The target is protoporphyrinogen IX dehydrogenase [quinone] from Gammaproteobacteria.

Target sequence: MLVSNILIIYSSVHGQTRKICEYLEQQLEAVGNTVTASSIDDVPDLAVFDKVILGASIRNGKHNPSVYEFISHNRVMLEQKVTSFFSVNLVARKPAKNTVETNPYTKAFLEKTDWRPTLLKVVAGNIDYQGYGAMDRNIIRFIMWITKGPTDANTKIEYTDWAKVETYAQEFHAL

Starting antibody Fv, numbered sequentially along each chain: VH: EVQLQQSGPELEKPGASVKISCKASGYTFTNHDMNWVKQSNGKSLEWIGNIDPGKGKTSYNQKFKGRATLTVDKSSSTAYMQLKSLTSEDSAVYYCARLYYGYHYFNYWGQGTTLTVSS VL: DIQMTQSPASLSASVGETVTITCRASKNIRHRLAWYQQKQGKSPQLLVYNAIFLAEGVPSRFSGSGSGTQFSLKINSLQPEDFGSYYCQHYYNDTYTFGGGTKLEIK

The two are predicted to dock like this:
Amino acid sequence: MLVSNILIIYSSVHGQTRKICEYLEQQLEAVGNTVTASSIDDVPDLAVFDKVILGASIRNGKHNPSVYEFISHNRVMLEQKVTSFFSVNLVARKPAKNTVETNPYTKAFLEKTDWRPTLLKVVAGNIDYQGYGAMDRNIIRFIMWITKGPTDANTKIEYTDWAKVETYAQEFHAL
Amino acid sequence: EVQLQQSGPELEKPGASVKISCKASGYTFTNHDMNWVKQSNGKSLEWIGNIDPGKGKTSYNQKFKGRATLTVDKSSSTAYMQLKSLTSEDSAVYYCARLYYGYHYFNYWGQGTTLTVSS
Amino acid sequence: DIQMTQSPASLSASVGETVTITCRASKNIRHRLAWYQQKQGKSPQLLVYNAIFLAEGVPSRFSGSGSGTQFSLKINSLQPEDFGSYYCQHYYNDTYTFGGGTKLEIK
Repeated sequence: MLVSNILIIYSSVHGQTRKICEYLEQQLEAVGNTVTASSIDDVPDLAVFDKVILGASIRNGKHNPSVYEFISHNRVMLEQKVTSFFSVNLVARKPAKNTVETNPYTKAFLEKTDWRPTLLKVVAGNIDYQGYGAMDRNIIRFIMWITKGPTDANTKIEYTDWAKVETYAQEFHAL
Repeated sequence: EVQLQQSGPELEKPGASVKISCKASGYTFTNHDMNWVKQSNGKSLEWIGNIDPGKGKTSYNQKFKGRATLTVDKSSSTAYMQLKSLTSEDSAVYYCARLYYGYHYFNYWGQGTTLTVSS
Repeated sequence: DIQMTQSPASLSASVGETVTITCRASKNIRHRLAWYQQKQGKSPQLLVYNAIFLAEGVPSRFSGSGSGTQFSLKINSLQPEDFGSYYCQHYYNDTYTFGGGTKLEIK
């Protein structure tokens, strides 16, 4: 098993993507890697890293445009490294839509860029209505109402499958 | 279940053309690129080409460029490979193979179509 | 283009033995390699992707290893259903390339 200098980049709206990245960081460090985690708005020089993970959440039906700008600007460098992308979204809470093949947001990602990371994942997010701004709370509650999900204003549900995230870290380390 | 059902065996003469079909089921046809692979003498595998069934974009192995044509019919979820100007060296088994979503590997294959080219 | 050199071309082994098949790329292809199994009279099936990950439903007695230019497929404790042909494959510059194959026969 190689140990590596790993950069984890998150594009997070409500903190769950950052939390998943922090767990990935912990898992990867535990097996000997040197890991740096940073926001997509403050990315260090890629040249010093062997591996890169990019995690992005969904807001208003899309990943933040900065995700695609980052990929475009760094495309040549990313092609020289072991890389992974994961999408965090509430649709992935549903078993029928919790794989890269079945999730609409991984489809949207693959249609919007021709970058193909070494490893692709999708991870379910969480609901924490009290932690949202009023606009996001109302949008998410409406979407949940349509999809027969929870709408109670005090709802706090962890859909993230942390065993899957642990397995993801193991897979990425092995690359 | 994902299935790729290919058309039956073909017998052709040198100089003719052949069109082999691959009917897909069990998944969204336009989400996965379709590929064609030639197997000669029961051993050698050669990639022929790729088609994006949503956009119609194709790419070909240079060895087959100009002779192979890949098309799709979205309404029937069917991919086609046409091979023209046949020679005896085209006698082989031909497979369609579905691209693994988001990767560059083939996770489902058709059953194969045997082409025999003889005088 | 990238050449794939697969060895051995053929291999005889008994049930219960452990065998290793290798694939060498002419250039560094990182982890961009797959292994396929083709049982006699059947189409190929994906065994390993990204050099090291087992495809769904593949028994754990199979393992892939390597990166860069040197890759191996290891089969522990051969079973009767494991005999057949094995192929490596990579993707580079819009081109898919297969190794020459390894025929694994029962001794």

Every structure and outcome here is a computer prediction, and nothing has been measured in a lab.

The first trial is light H31R, in CDR-L1, and predicted binding is sharply reduced. The histidine rests against the target's Leu175, but with arginine the antibody has no reliable placement. A longer, charged side chain may be hard to fit between light Arg30 and Arg32. The starting antibody remains the working design.

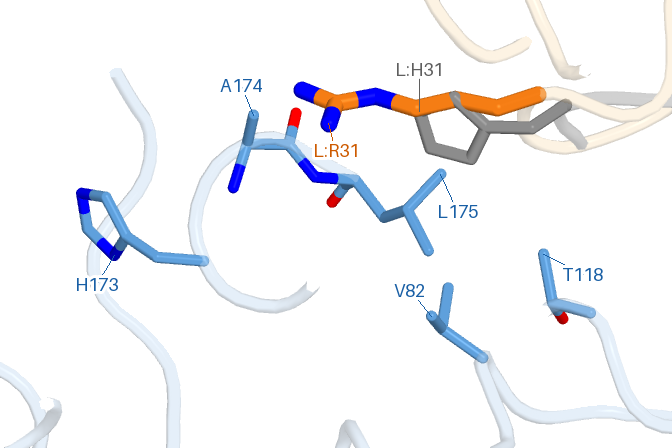
Light H31R near target Leu175, with the variant laid onto the earlier pose, the old side chain gray, the new one orange and target residues blue. In every panel, a dashed line is a polar contact in that particular model; the text counts only contacts that most of the models share.

Trial 2 combines heavy N31Y and Y101W. Computed binding goes down, and both are dropped. Heavy Asn31, in CDR-H1, hydrogen-bonds to target Lys107, while heavy Tyr101, in CDR-H3, lies against target Val100, Glu101, Lys107 and Leu110. The variant's pose is uncertain. Two larger side chains could crowd this shared patch, though neither can be blamed individually.

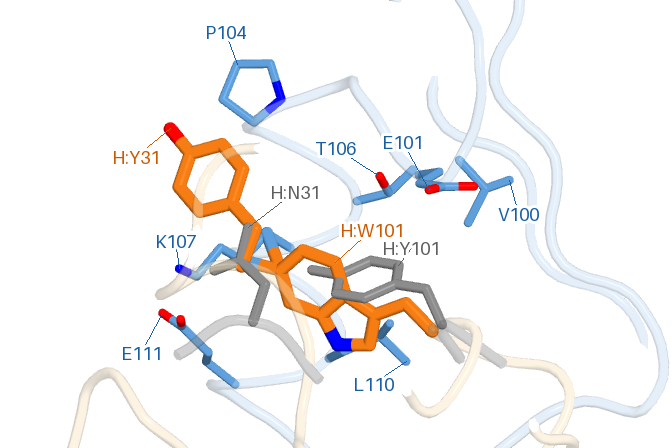
Heavy N31Y and Y101W beside target Val100, Glu101, Lys107 and Leu110.

With light N50H and F53L, both in CDR-L2, trial 3 greatly reduces predicted binding. In the working design, light Asn50 hydrogen-bonds to the backbone of target Thr118, and light Phe53 covers target Glu171 and Leu175. No convincing complex forms with the pair, so their separate effects are unclear, and neither is kept.

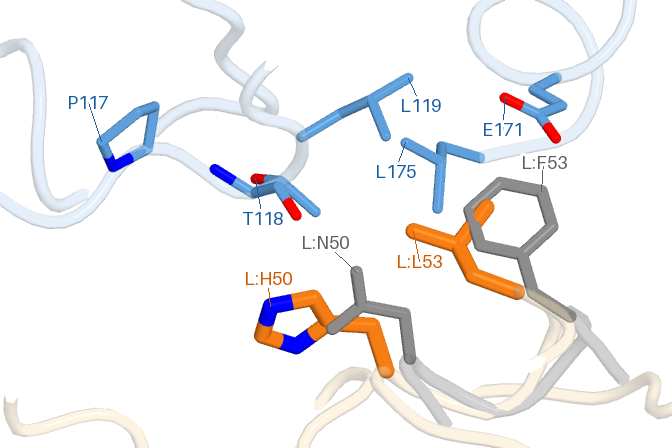
Light N50H and F53L with target Thr118, Glu171 and Leu175.

Heavy N31D, in trial 4, leaves predicted binding essentially unchanged. The asparagine's hydrogen bond to target Lys107 becomes a salt bridge from aspartate. Pairing charges looks attractive, but at a protein surface the cost of pulling them away from water can cancel the benefit, which may be the case here. Asparagine stays.

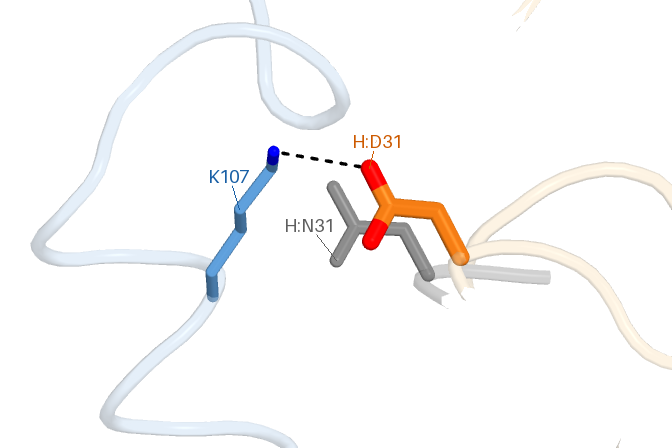
Heavy N31D next to target Lys107.

Trial 5 pairs heavy K55R with light I52Y, and computed binding drops steeply. Heavy Lys55, in CDR-H2, only grazes target Glu111, whereas light Ile52 makes hydrophobic contact with target Ala174 and Leu175. The variant cannot be placed with confidence. A tyrosine ring may be too large for the isoleucine's spot, but the arginine could also contribute. Both are discarded.

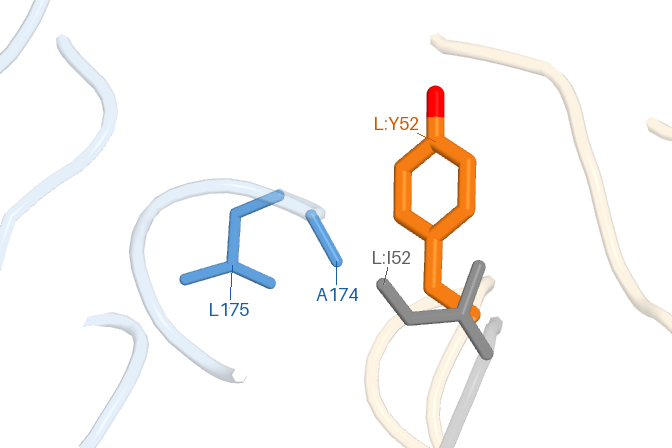
Light I52Y beside target Ala174 and Leu175.

Predicted binding is also much reduced in trial 6, which makes the single substitution heavy Y103V. This CDR-H3 tyrosine hydrogen-bonds to the backbone of Leu120, in a strand of the target. Valine is far shorter and has no hydroxyl, and the antibody no longer finds a dependable pose. The tyrosine appears to be an anchor, and it is retained.

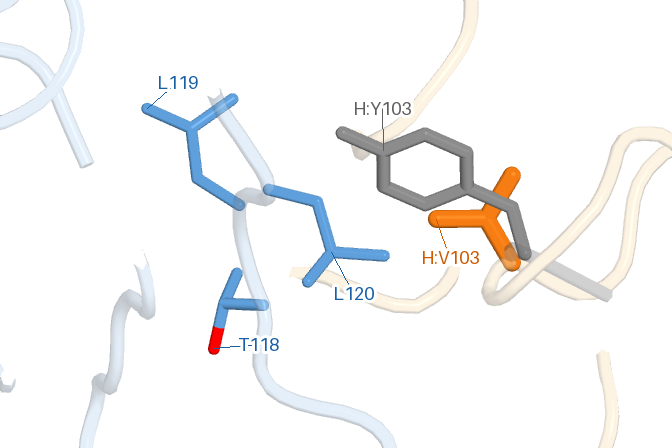
Heavy Y103V near target Thr118, Leu119 and Leu120, with the variant laid onto the earlier pose.

Trial 7 introduces light N50L, and computed binding holds about level. The hydrogen bond to the target's Thr118 backbone disappears, and leucine just brushes target Thr118, Leu119 and Leu175. That bond therefore seems dispensable, and its loss alone is unlikely to explain trial 3. The working design keeps asparagine.

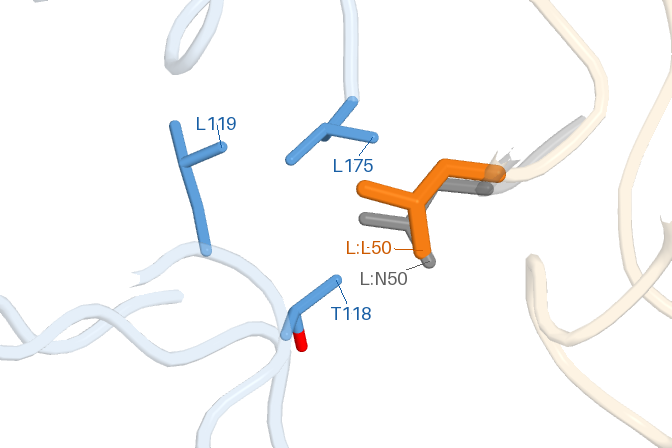
Light N50L with target Thr118, Leu119 and Leu175.

In trial 8, heavy R98K and Y101P together improve predicted binding by a large margin. Lysine preserves the arginine's salt bridge to target Glu101. Proline also touches that glutamate, but gives up the tyrosine's contacts with target Val100, Lys107 and Leu110.

The surrounding contacts shift as well. Heavy Asn107 gains a hydrogen bond to target Glu101, heavy Tyr100 settles against the same residue, and heavy Tyr103 now presses on target Leu120. Heavy Asn31 and His32 lose their hydrogen bonds to target Lys107 and Glu101, respectively. CDR-H3 may be seated better overall, though the credit cannot be split between the substitutions. Both enter the working design.

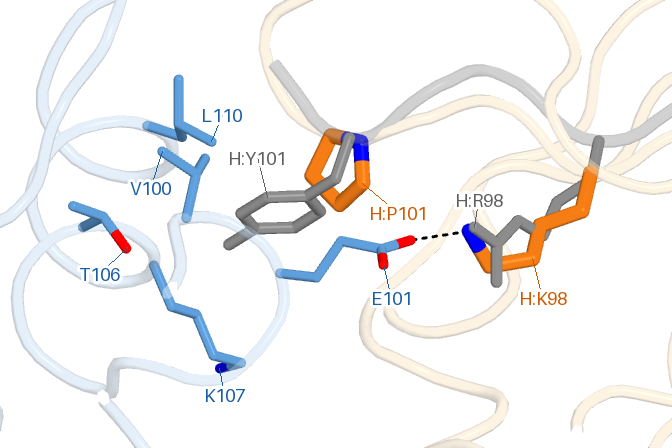
Heavy R98K and Y101P with target Val100, Glu101, Lys107 and Leu110.

Trial 9 makes heavy N107M and light F53L, and computed binding falls a long way. Methionine cannot reproduce the asparagine's hydrogen bond to target Glu101 and makes no lasting contact. The light-chain leucine keeps touching target Glu171 but lets go of Leu175. Heavy Lys98 also loses its salt bridge, and heavy Asn31 and His32 come away from the target. This suggests that the polar network around target Glu101 has come apart. The pair is rejected.

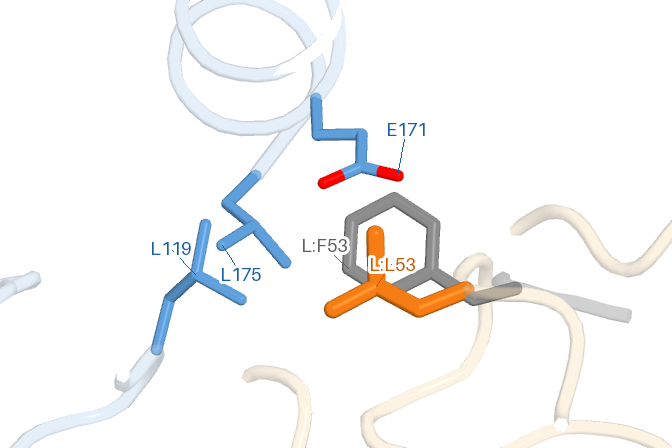
Light F53L near target Leu119, Glu171 and Leu175.

Trial 10 combines heavy Y100M with light F53L. Predicted binding is improved, and both are carried forward. Heavy Tyr100 lies against target Val100 and Glu101, whereas methionine only skims the glutamate, and light Leu53 again contacts target Glu171 without Leu175. These thinner contacts do not explain the gain, and neither substitution is isolated. Still, leucine is evidently tolerated, which points to heavy N107M as the likelier problem in trial 9.

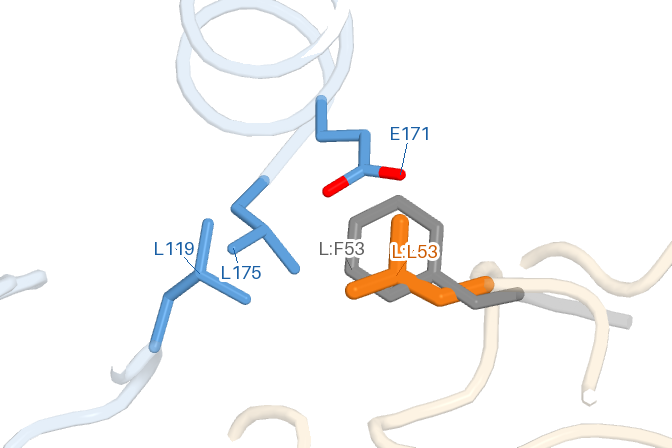
Light F53L with target Leu119, Glu171 and Leu175.

Heavy Y103E, in trial 11, sends computed binding far down. The tyrosine lies along target Leu119 and Leu120 and hydrogen-bonds to the Leu120 backbone, while the glutamate variant has no trustworthy pose. A short, negatively charged side chain is probably a poor match for this hydrophobic stretch of strand. Like valine, it lacks the ring and the reach of tyrosine, which stays.

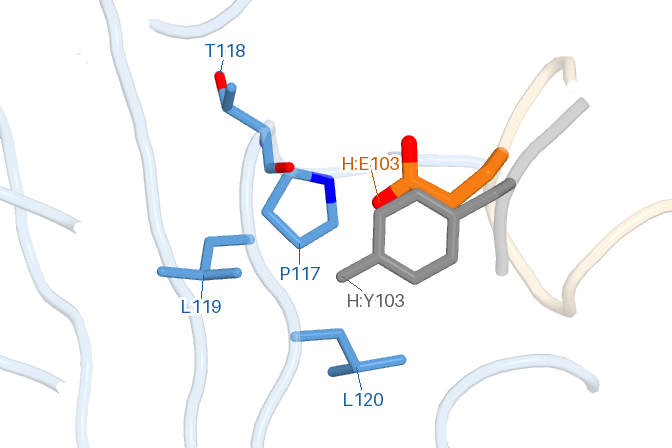
Heavy Y103E beside target Thr118, Leu119 and Leu120.

Trial 12 tests heavy H32K, in CDR-H1, and predicted binding is strongly reduced. The histidine sits against target Glu101. Lysine might be expected to pair with that acid, yet it forms no stable contact. Heavy Tyr103 also loses target Leu119, light His31 moves from target Leu175 to Thr118, and light Leu53 picks up Leu175. With heavy Lys98 already engaging the glutamate, a compact ring may fit better than another positive charge. Histidine is kept.

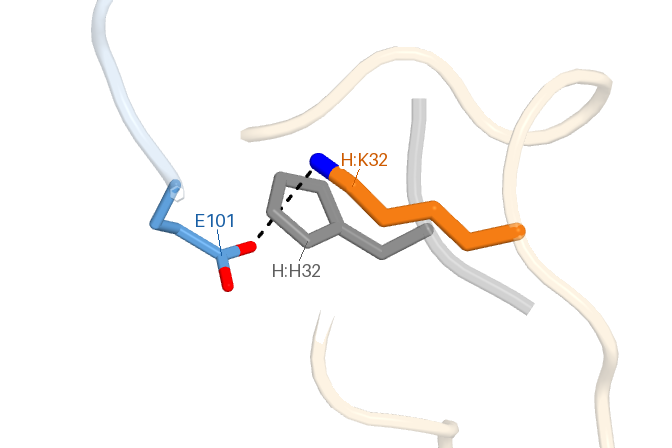
Heavy H32K near target Glu101.

Computed binding goes up with heavy P101L in trial 13. Proline touches only target Glu101, but leucine also reaches Lys107 and Leu110, and its backbone hydrogen-bonds to Glu101. Proline has no backbone NH to donate, so the substitution plausibly helps both by supplying that group and by filling the space against the target helix. Heavy Asn31 also gains a hydrogen bond from its backbone to target Lys107. Leucine joins the working design.

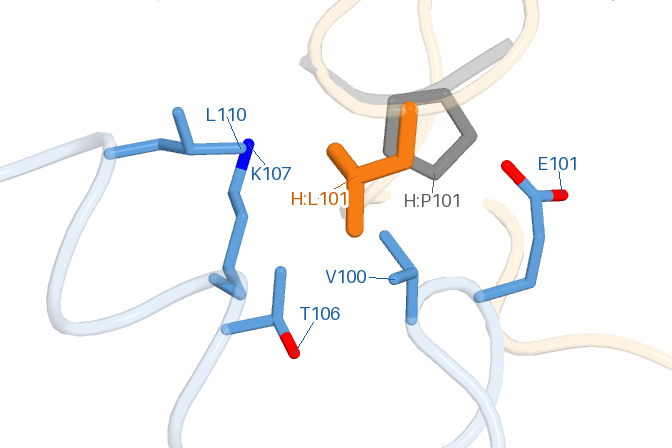
Heavy P101L with target Val100, Glu101, Lys107 and Leu110.

Trial 14, light H31Q, makes little difference to predicted binding. By now the histidine has no consistent target contact. Glutamine rests on target Thr118, and light Leu53 regains target Leu175, without a clear benefit. This position seems to accept a neutral, medium-sized side chain more readily than the arginine of trial 1, although the designs differ elsewhere too. The substitution is not adopted.

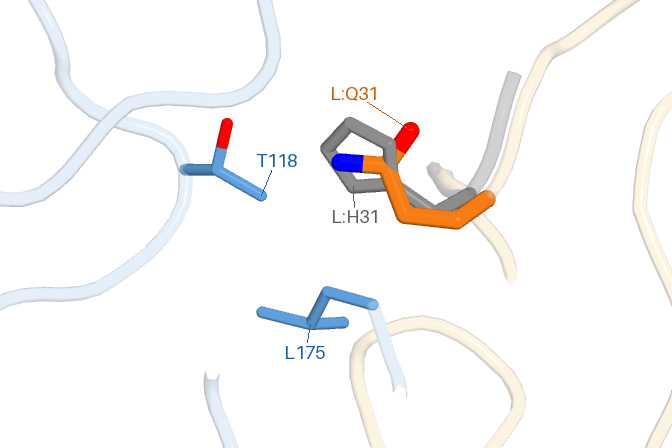
Light H31Q near target Thr118 and Leu175.

Light R30K follows in trial 15, with computed binding about the same. Arginine and lysine each hydrogen-bond to the backbone of target Glu79. Either long, positive side chain can apparently serve as the donor at this CDR-L1 position, and the working design retains arginine.

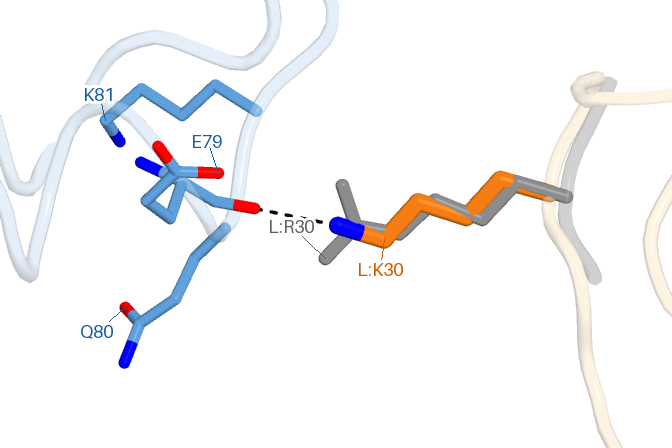
Light R30K beside target Glu79, Gln80 and Lys81.

Trial 16 brings together heavy L101P and Y103F, and predicted binding is heavily reduced. Returning to proline removes the backbone hydrogen bond to target Glu101 and the contacts with Lys107 and Leu110, and heavy Asn31 loses its bond to target Lys107. Phenylalanine touches target Leu120 but has no hydroxyl to bond with its backbone. The proline undoes trial 13, and the size of the drop suggests that the missing hydroxyl matters too, though it is not tested alone. Neither substitution is kept.

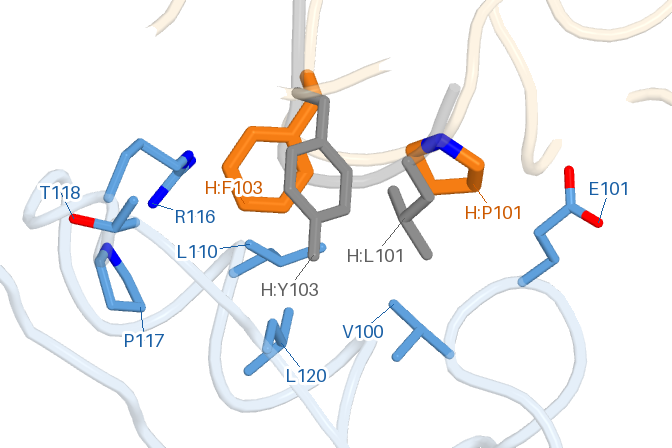
Heavy L101P and Y103F with target Glu101, Leu110, Thr118 and Leu120.

In trial 17, heavy L99V lowers computed binding. Both leucine and valine make only glancing contact with target Glu101, but heavy His32 loses its contact with that glutamate in the variant. The effect may be indirect, with the shorter, beta-branched valine changing how CDR-H3 supports its neighbours. Leucine stays.

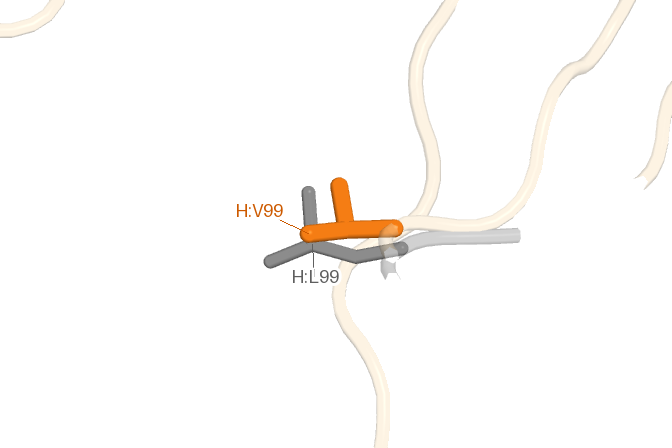
Heavy L99V, with no target residue close enough to be drawn.

The best design overall is the one from trial 13. It differs from the start by heavy R98K, Y100M and Y101L and light F53L. Its predicted binding is much improved, and its interface is modelled with confidence.

Final sequence: VH: EVQLQQSGPELEKPGASVKISCKASGYTFTNHDMNWVKQSNGKSLEWIGNIDPGKGKTSYNQKFKGRATLTVDKSSSTAYMQLKSLTSEDSAVYYCAKLMLGYHYFNYWGQGTTLTVSS VL: DIQMTQSPASLSASVGETVTITCRASKNIRHRLAWYQQKQGKSPQLLVYNAILLAEGVPSRFSGSGSGTQFSLKINSLQPEDFGSYYCQHYYNDTYTFGGGTKLEIK

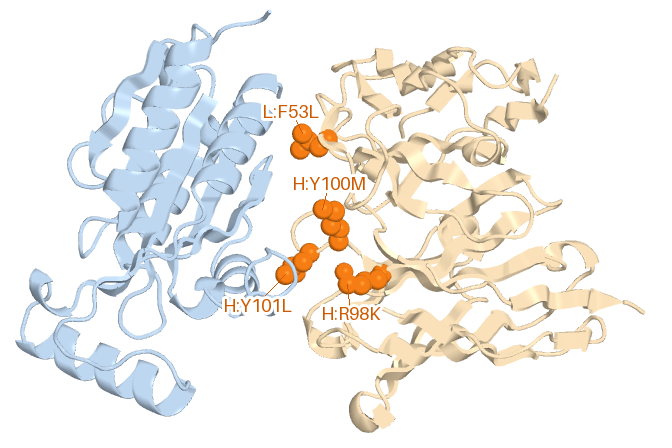
The whole final complex, with the target pale blue, the antibody pale orange and the side chains that differ from the start shown as orange spheres.

The predictions favor a binder that surrounds target Glu101 with complementary groups: a positive side chain at heavy 98, asparagine at heavy 107 and histidine at heavy 32. At heavy 101 they prefer leucine to proline, as it offers a backbone hydrogen bond while reaching target Lys107 and Leu110. They also favor tyrosine at heavy 103, with its ring on target Leu119 and its hydroxyl at the Leu120 backbone, and leucine behind the interface at heavy 99.

On the light chain, the best design holds the target's Glu79 backbone with arginine at position 30, where lysine does about as well. It covers target Glu171, Ala174 and Leu175 with the aliphatic side chains of light Ile52 and Leu53. There is some latitude at light 50, which accepts leucine, at light 31, which accepts glutamine, and at heavy 31, which accepts aspartate.

The predictions argue against replacing heavy Tyr103, shortening heavy Leu99, or placing lysine at heavy 32 or arginine at light 31. Paired substitutions also suggest, less firmly, avoiding methionine at heavy 107 and larger aromatic rings at heavy 31, heavy 101 and light 52.